# Nanobody mutants against CutA

The target was the divalent-cation tolerance protein CutA from a Euryarchaeota archaeon.

Target sequence: MGNILWLLKTTLPDSWREFEVTSFAQTLVESGAACVQHHKVSSTYKWEGQVQSDTEWSLQVKVSDSNKQSVISKIEEEHPYDVPQIVIHECDASADYSEWVNSQ

Starting nanobody, numbered sequentially along the chain: QVQLVESGGGLVQAGGSLRLSCAASGSDSSPYFMGWYRQAPGKQRDFLAVIDLNGLTDYADSVKGRFTISRDNAKNTAYLQMNSLKVEDTAVYYCAASEGFANIFDYWGQGTQVTVSS

Here is the predicted structure of the unmutated complex.
């Protein structure tokens, strides 16, 4: 079992101001996330038969195994999309960092 | 449904101060976001300030340092303290609110006139 933490990824609309992204991130921390980072990304995908490119906010969430489901549920509850991106990855991390995440 | 009523507008001399209030009613809980916008004649409505339920704030660059947003969650009221007022601050000032993240700023007040004279 090593030094395990979970990395969750979701996106938010480019039309949001950074303030709203920060407020959303705050609710995730209040639900048990240890750290939430965000940045703008360019997304390329197929939509209705056409390849599209646009900008969105990408959020990276570090969370313990015990808090993971609470944070996932909060994303589902508060997210502006009916079906939000929620990509979940189990990660090895450095010992001190994983210990900090798991103490949150 | 949330109802917003602004107050505190009026006539003030340049360099002066005003404090606007926005009372929210029609809900058992305080709105998650409360904010202020303004609209001068012939212009689009401009963002000024926003505060979330936990007191985190943000401001438009044009008013940072002169305007301060605050809220009293027990009274469901947001305030805009406006200092060092300039003639270009003349506008109708609108309060806005949201209950959550699904629809940012769903609710708007009727507006209150602020006129800054030289």
């Amino acid at each position: 079992m090593g030094n395990i933490l979970w990395l969750l990824k979701t996106t938010l609309p480019d039309s949001w101001r950074e303030f709203e992204v920060t407020s959303f991130a705050q609710t995730l921390v209040e639900s048990g996330a240890a750290c939430v980072q965000h940045h703008k990304v360019s997304s390329t995908y197929k939509w209705e038969g056409q390849v599209q490119s646009d900008t969105e906010w990408s959020l990276q969430v570090k969370v313990s195994d015990s808090n993971k489901q609470s944070v996932i549920s909060k994303i589902e509850e508060e997210h502006p999309y009916d079906v939000p991106q929620i990509v979940i990855h189990e990660c090895d991390a450095s010992a001190d960092y994983s210990e900090w995440v798991n103490s949150q | 449904q949330v109802q917003l009523v602004e107050s505190g507008g009026g006539l003030v001399q340049a360099g002066g101060s005003l404090r606007l209030s926005c009372a929210a009613s029609g809900s058992d809980s305080s709105p998650y976001f409360m904010g202020w916008y303004r609209q001068a004649p012939g212009k689009q409505r401009d963002f000024l300030a926003v505060i979330d339920l936990n007191g985190l704030t943000d401001y438009a660059d044009s008013v940072k340092g002169r305007f301060t947003i605050s809220r009293d969650n027990a009274k469901n009221t947001a305030y805009l303290q406006m200092n060092s007022l300039k003639v270009e601050d003349t506008a109708v000032y609108y309060c806005a609110a949201s209950e959550g993240f699904a629809n940012i700023f769903d609710y708007w007040g009727q507006g209150t006139q602020v006129t800054v004279s030289s």

All structures and binding effects described here were computed, not measured.

## F101→V and I104→K

Both changes fell in the binder's CDR3, where F101 packed against target W16, S23, F24, T27 and E78, and I104 against target E20. With them applied, predicted binding went down sharply from the starting design, which remained the incumbent. The mutant had no reliable pose. Valine was probably too small to replace the ring, though the lysine may also have contributed.

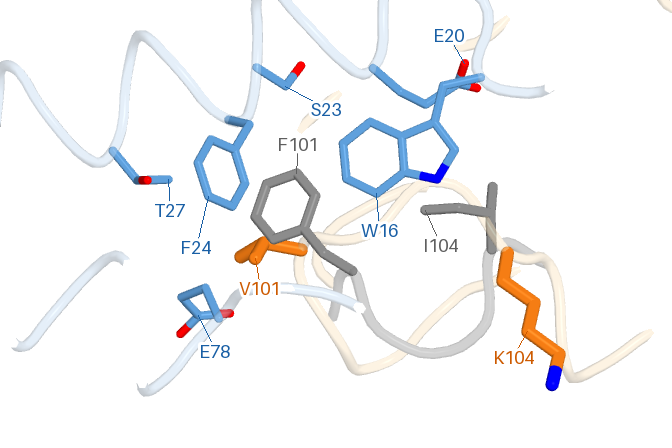
F101→V and I104→K laid onto the earlier pose near target W16, E20, S23, F24, T27 and E78, with old side chains gray, new ones orange and target residues blue. Only one of the repeated predictions is pictured each time, with dashes for its possible hydrogen bonds; a bond that most other predictions lack is treated as absent in the text.

## D52→N

Binder D52, in CDR2, lay against target F19 and hydrogen-bonded to S23. With asparagine there, binding was expected to increase greatly, and this mutant became the incumbent.

N52 kept both contacts and added a hydrogen bond to target Q26. Binder N54 also bonded to Q26 and binder D58 formed a salt bridge with target R17, while binder F33 lost target E20. The amide probably helped by offering a hydrogen-bond donor and removing a negative charge near an acidic surface.

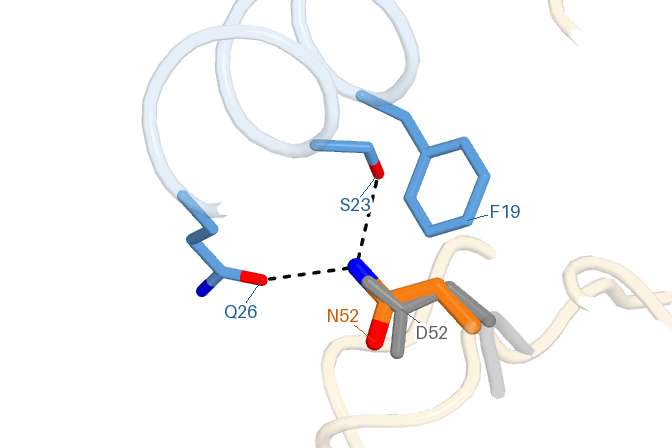
D52→N with target F19, S23 and Q26.

## A102→K and N103→M

In the binder's CDR3, A102 had no steady contact and N103 only grazed target W16 and E20. The mutant's complex was predicted to form far less readily, so the incumbent stayed.

K102 packed on target W16 and E20, salt-bridged E20 and hydrogen-bonded to the S15 backbone. M103 met target R17, F19 and E20, its backbone bonding to E20. These favorable-looking contacts did not explain the loss.

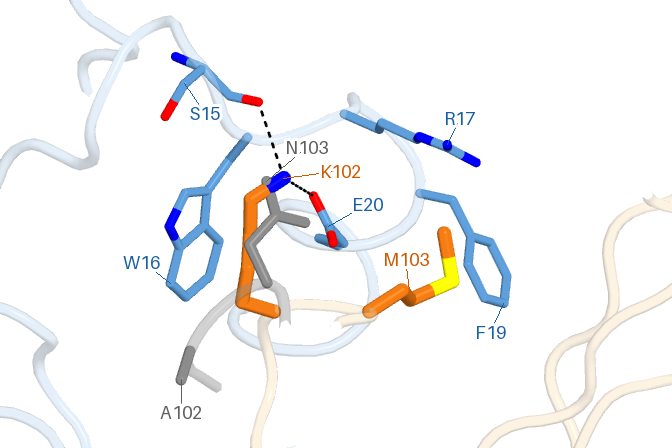
A102→K and N103→M with target S15, W16, R17, F19 and E20.

## N54→F

Binder N54, in CDR2, hydrogen-bonded to Q26 and E30 on a target helix. Against the incumbent, the mutant was modelled to bind much more weakly and was dropped. F54 rested on the same residues without those bonds. In this background, the packing apparently did not repay the lost polar contacts.

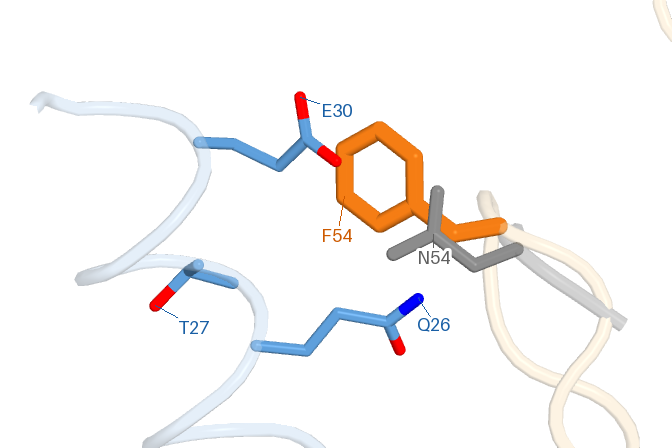
N54→F with target Q26, T27 and E30.

## F33→Y, N54→F and D58→L

Binder F33, in CDR1, packed on target F19 and S23. In CDR2, N54 bonded to target Q26 and E30, and D58 touched F19 and salt-bridged R17. With all three changes, predicted binding fell far below the incumbent's, and none was kept.

Y33 added target E20, F54 covered Q26, T27 and E30, and L58 lay on R17 and F19. Trading polar bonds for packing may have hurt, but the individual effects could not be separated.

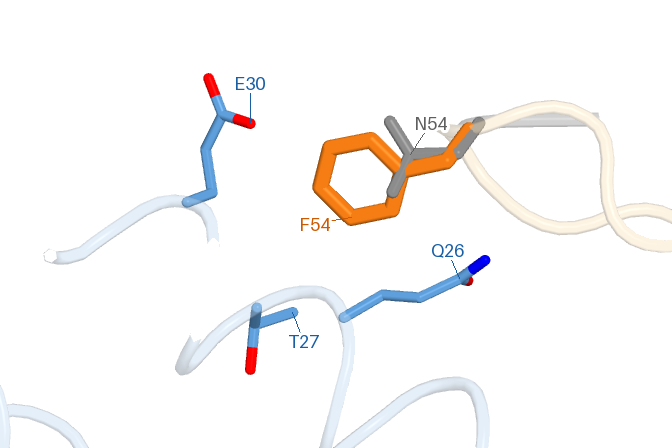
N54→F with target Q26, T27 and E30.

## N52→S, T57→D and N103→Y

Binder N52 touched target F19 and bonded to S23 and Q26. T57, also in CDR2, brushed target F19, and N103 brushed W16 and E20. Binding was expected to decrease steeply, leaving the incumbent in place.

No dependable pose emerged. Serine may have been too short to bridge S23 and Q26, but the added charge or the bulky tyrosine could also have been responsible.

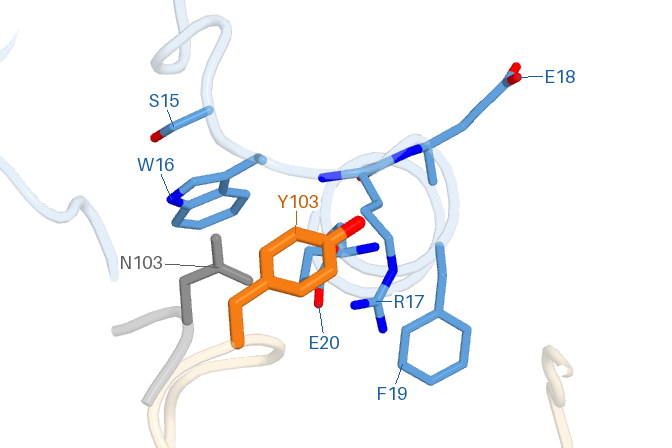
N103→Y laid onto the earlier pose, with target S15, W16, R17, E18, F19 and E20.

## Y32→K, N54→F and N103→M

Binder Y32, in CDR1, packed on target T27 and bonded to the S23 backbone. N54 still bonded to target Q26 and E30, and N103 made only glancing contact. This complex was predicted to form more readily, and the mutant became the incumbent.

K32 salt-bridged target E78, and F54 covered Q26, T27 and E30. M103 packed on target F19 and E20, with a backbone bond to E20. F54 and M103 had each appeared in losing mutants, so the new charge pair was a plausible contributor, but only the combination was shown to help.

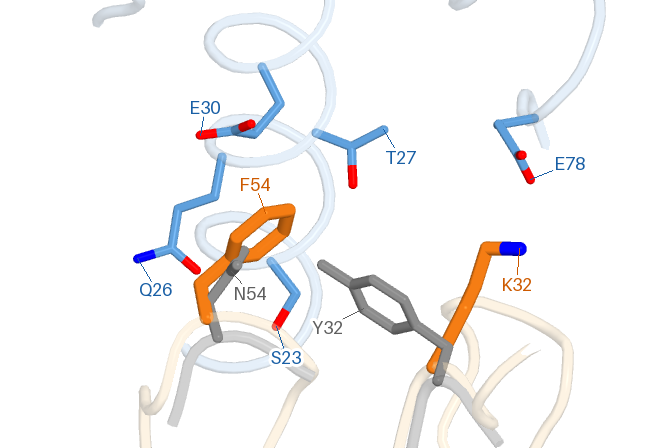
N54→F and Y32→K with target S23, Q26, T27, E30 and E78.

## N52→I and F101→H

Binder N52 touched target F19 and S23 and bonded to S23 and Q26, while F101 sat against W16, S23, F24, T27 and E78. The mutant was computed to bind far more weakly than the incumbent and was discarded.

It had no trustworthy pose. Isoleucine lacks the amide's bonding groups and histidine is smaller and more polar than phenylalanine, so either could have unsettled the interface.

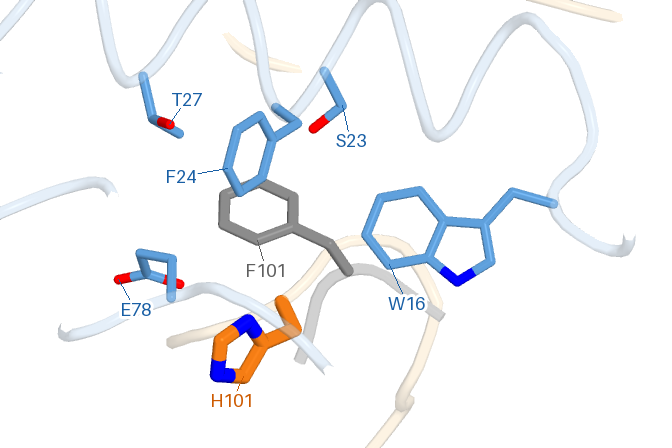
F101→H with target W16, S23, F24, T27 and E78.

## D58→L and A102→K

In the incumbent, binder D58 touched only target F19, no longer pairing with R17, and A102 touched target W16. With both changes applied, predicted binding went up, and both were carried forward.

L58 stayed on F19, while binder N52 lost that contact. K102 packed on target W16 and E20, salt-bridged E20 and bonded to the S15 backbone. Leucine plausibly suited the aromatic F19 better than an unpaired acid, and lysine complemented E20, although this mutant isolated neither effect.

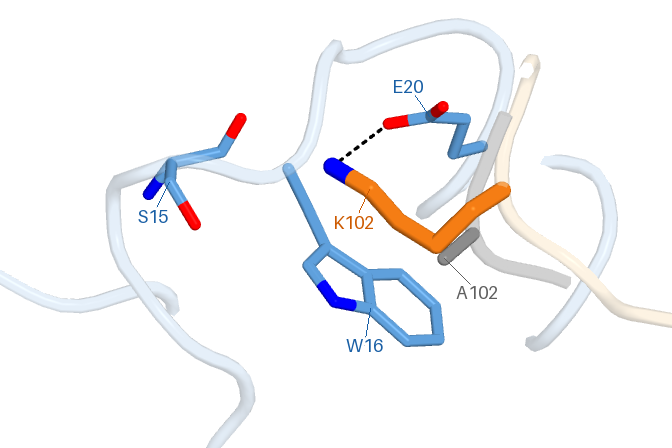
A102→K with target S15, W16 and E20.

## F33→W, V50→W and L58→W

Binder F33, V50 in CDR2 and L58 all packed on target F19, with F33 also reaching E20 and S23. With tryptophan at each, binding was expected to decrease greatly, and the incumbent stood.

W33 and W50 kept their predecessors' partners, but W58 made no steady contact. Binder L56 lost target F19 and T22, and M103 lost target R17. The large rings probably overcrowded the space around F19.

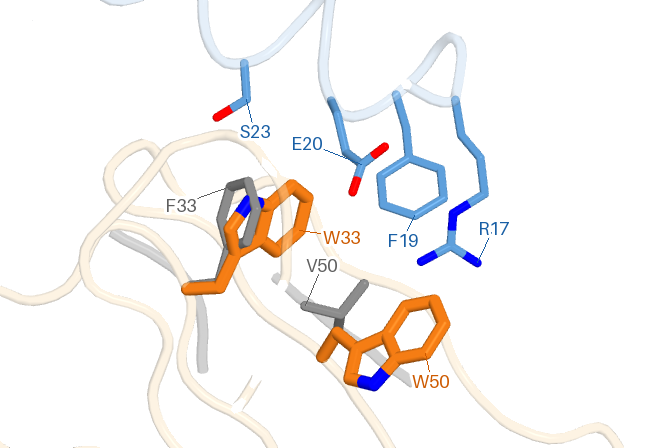
F33→W and V50→W with target R17, F19, E20 and S23.

## L56→E and F101→M

Binder L56, in CDR2, packed on target F19 and T22, and F101 occupied its patch between W16, F24 and T27. The complex was predicted to form less readily than the incumbent's, so neither change was kept.

E56 lost T22 and M101 lost T27. A charge beside F19 and a flexible chain replacing a flat ring were both plausible costs.

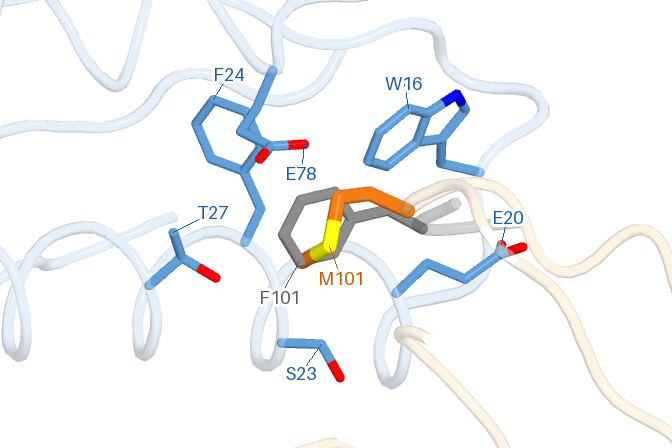
F101→M with target W16, E20, S23, F24, T27 and E78.

## K32→N, F101→L and K102→S

Binder K32 salt-bridged target E78, F101 filled its usual patch, and K102 engaged target S15, W16 and E20. Compared with the incumbent, the mutant was modelled to bind more weakly and was set aside.

N32 had no steady partner, L101 lost target W16, and S102 only skimmed E20. Lost charge pairing, reduced packing or both could have accounted for the decline.

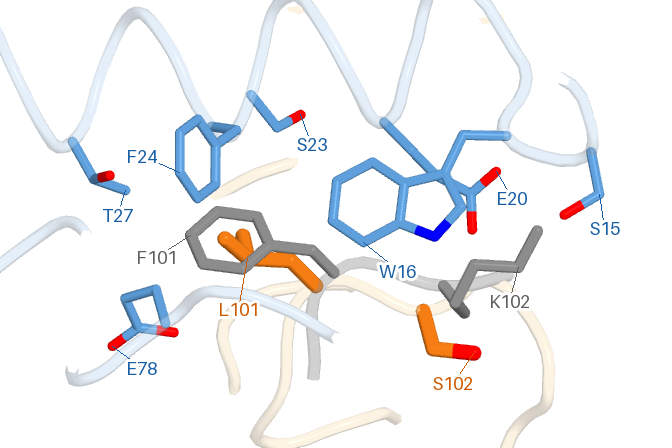
F101→L and K102→S with target S15, W16, E20, S23, F24, T27 and E78.

## N52→L

Binder N52 lay against target S23 and bonded to S23 and Q26. With leucine there, predicted binding went down sharply, and N52 was retained.

L52 packed on target F19, T22, S23 and Q26 without hydrogen bonds. Binder F54 gained a backbone bond to Q26 but lost T27, K32 lost its bridge to target E78, and K102 lost its bond to target S15. Replacing the amide with a similarly sized hydrocarbon seemingly shifted the whole fit.

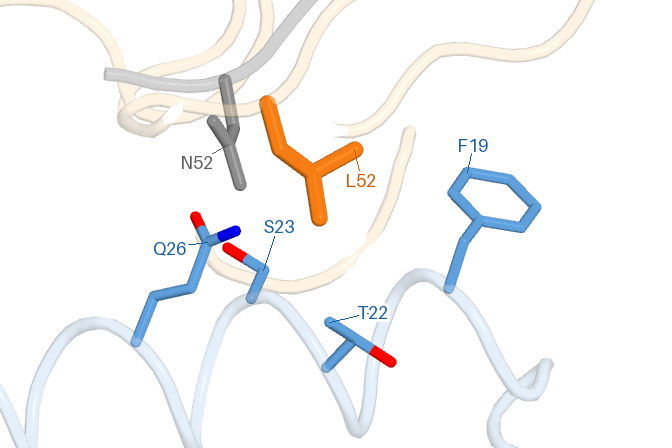
N52→L with target F19, T22, S23 and Q26.

## K102→S

Binder K102 bonded to the target's S15 backbone, packed on W16 and salt-bridged E20. With serine, binding was expected to stay about level, and the incumbent was kept.

S102 hardly reached E20, so the lysine's contacts seemed to add little, perhaps because water competed for them. This suggested that L58 mattered more in the D58→L and A102→K gain, and that positions 32 and 101 lay behind the earlier loss with S102.

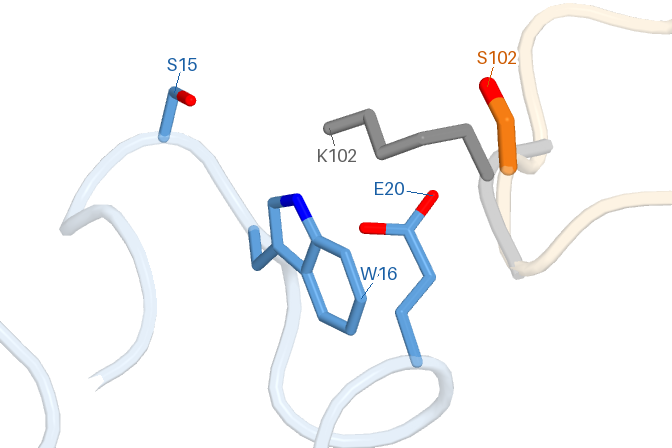
K102→S with target S15, W16 and E20.

## F54→Y, L58→V and F101→I

Binder F54 covered target Q26, T27 and E30, L58 touched F19, and F101 spanned W16, S23, F24, T27 and E78. The mutant's complex was predicted to form much less readily, and the incumbent remained.

Y54 and V58 kept the same partners, but I101 lost target T27 and E78. Binder F33, N52 and K102 also shed contacts. Removing the ring at 101 was a likely cause, though not an isolated one.

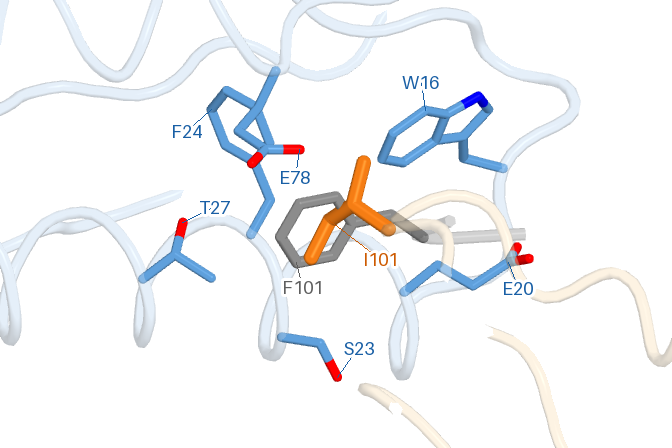
F101→I with target W16, E20, S23, F24, T27 and E78.

## F33→R and V50→Y

Binder F33 packed on target F19, E20 and S23, and V50 on F19. Against the incumbent, the mutant was computed to bind far more weakly and was not kept. No credible pose was found. Placing a charge and extra bulk beside F19 may have disrupted its nonpolar surroundings.

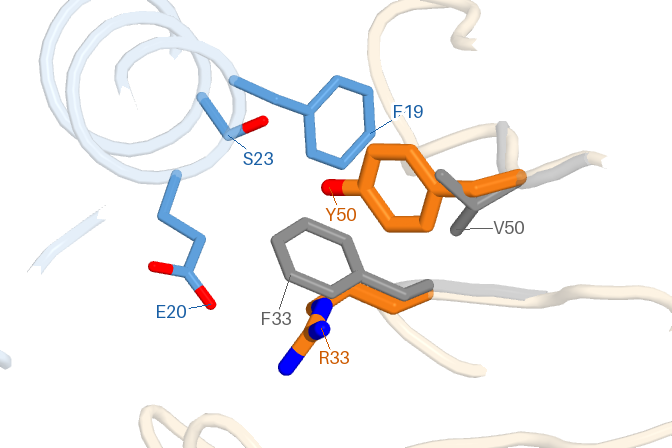
F33→R and V50→Y laid onto the earlier pose, with target F19, E20 and S23.

## L56→I

Binder L56 packed on target F19 and T22. With isoleucine there, predicted binding dropped a long way, so leucine stayed.

I56 kept F19 but exchanged T22 for Q26. Branching closer to the backbone may have fitted poorly, although so modest a contact shift did not explain the size of the loss.

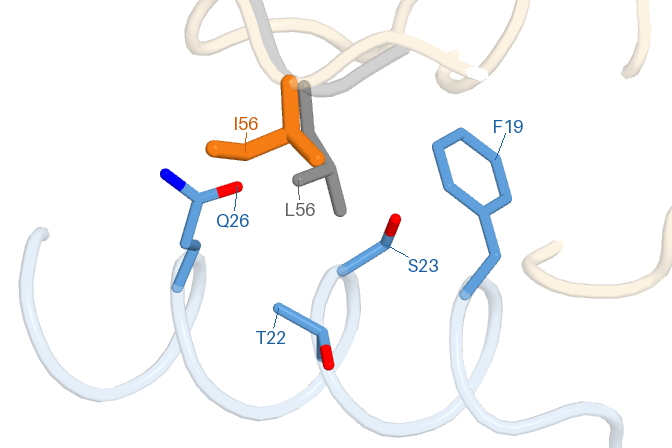
L56→I with target F19, T22, S23 and Q26.

## K102→T

Binder K102 contacted target S15, W16 and E20. With threonine, binding was expected to stay roughly level with the incumbent, which was retained. T102 touched only W16. As with serine, the salt bridge appeared dispensable.

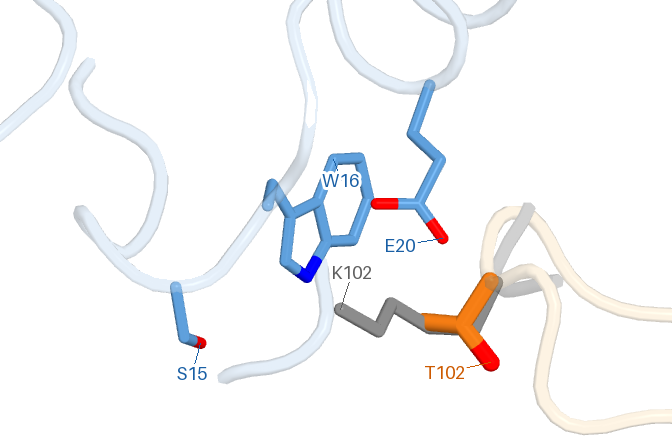
K102→T with target S15, W16 and E20.

## The final design and what CutA favored

The best design carried Y32→K, D52→N, N54→F, D58→L, A102→K and N103→M. It had a confidently modelled interface and was predicted to bind far better than the start.

Final sequence: QVQLVESGGGLVQAGGSLRLSCAASGSDSSPKFMGWYRQAPGKQRDFLAVINLFGLTLYADSVKGRFTISRDNAKNTAYLQMNSLKVEDTAVYYCAASEGFKMIFDYWGQGTQVTVSS

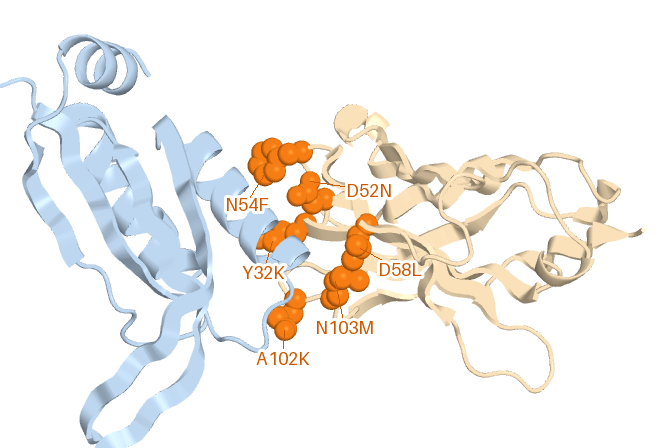
The final complex, with the target pale blue, the binder pale orange and side chains that differ from the start as orange spheres.

The predictions favored a neutral amide at binder position 52, bonding to target S23 and Q26. Asparagine clearly beat both aspartate and leucine. They also favored phenylalanine at 101, against target W16, S23, F24, T27 and E78. Every mutant replacing it fared worse, though each carried other changes.

Around target F19, the predictions favored nonpolar side chains of fitting shape: binder F33, V50, L56 and L58. Even isoleucine at 56 was costly. Binder K32 opposite target E78, F54 over Q26, T27 and E30, and M103 against R17, F19 and E20 were favored as a set, while F54 alone was harmful. Position 102 accepted lysine, serine or threonine about equally.

The predictions argued against crowding or adding charge around target F19, removing the amide at binder 52 or the ring at 101, and assuming that more contacts meant tighter binding.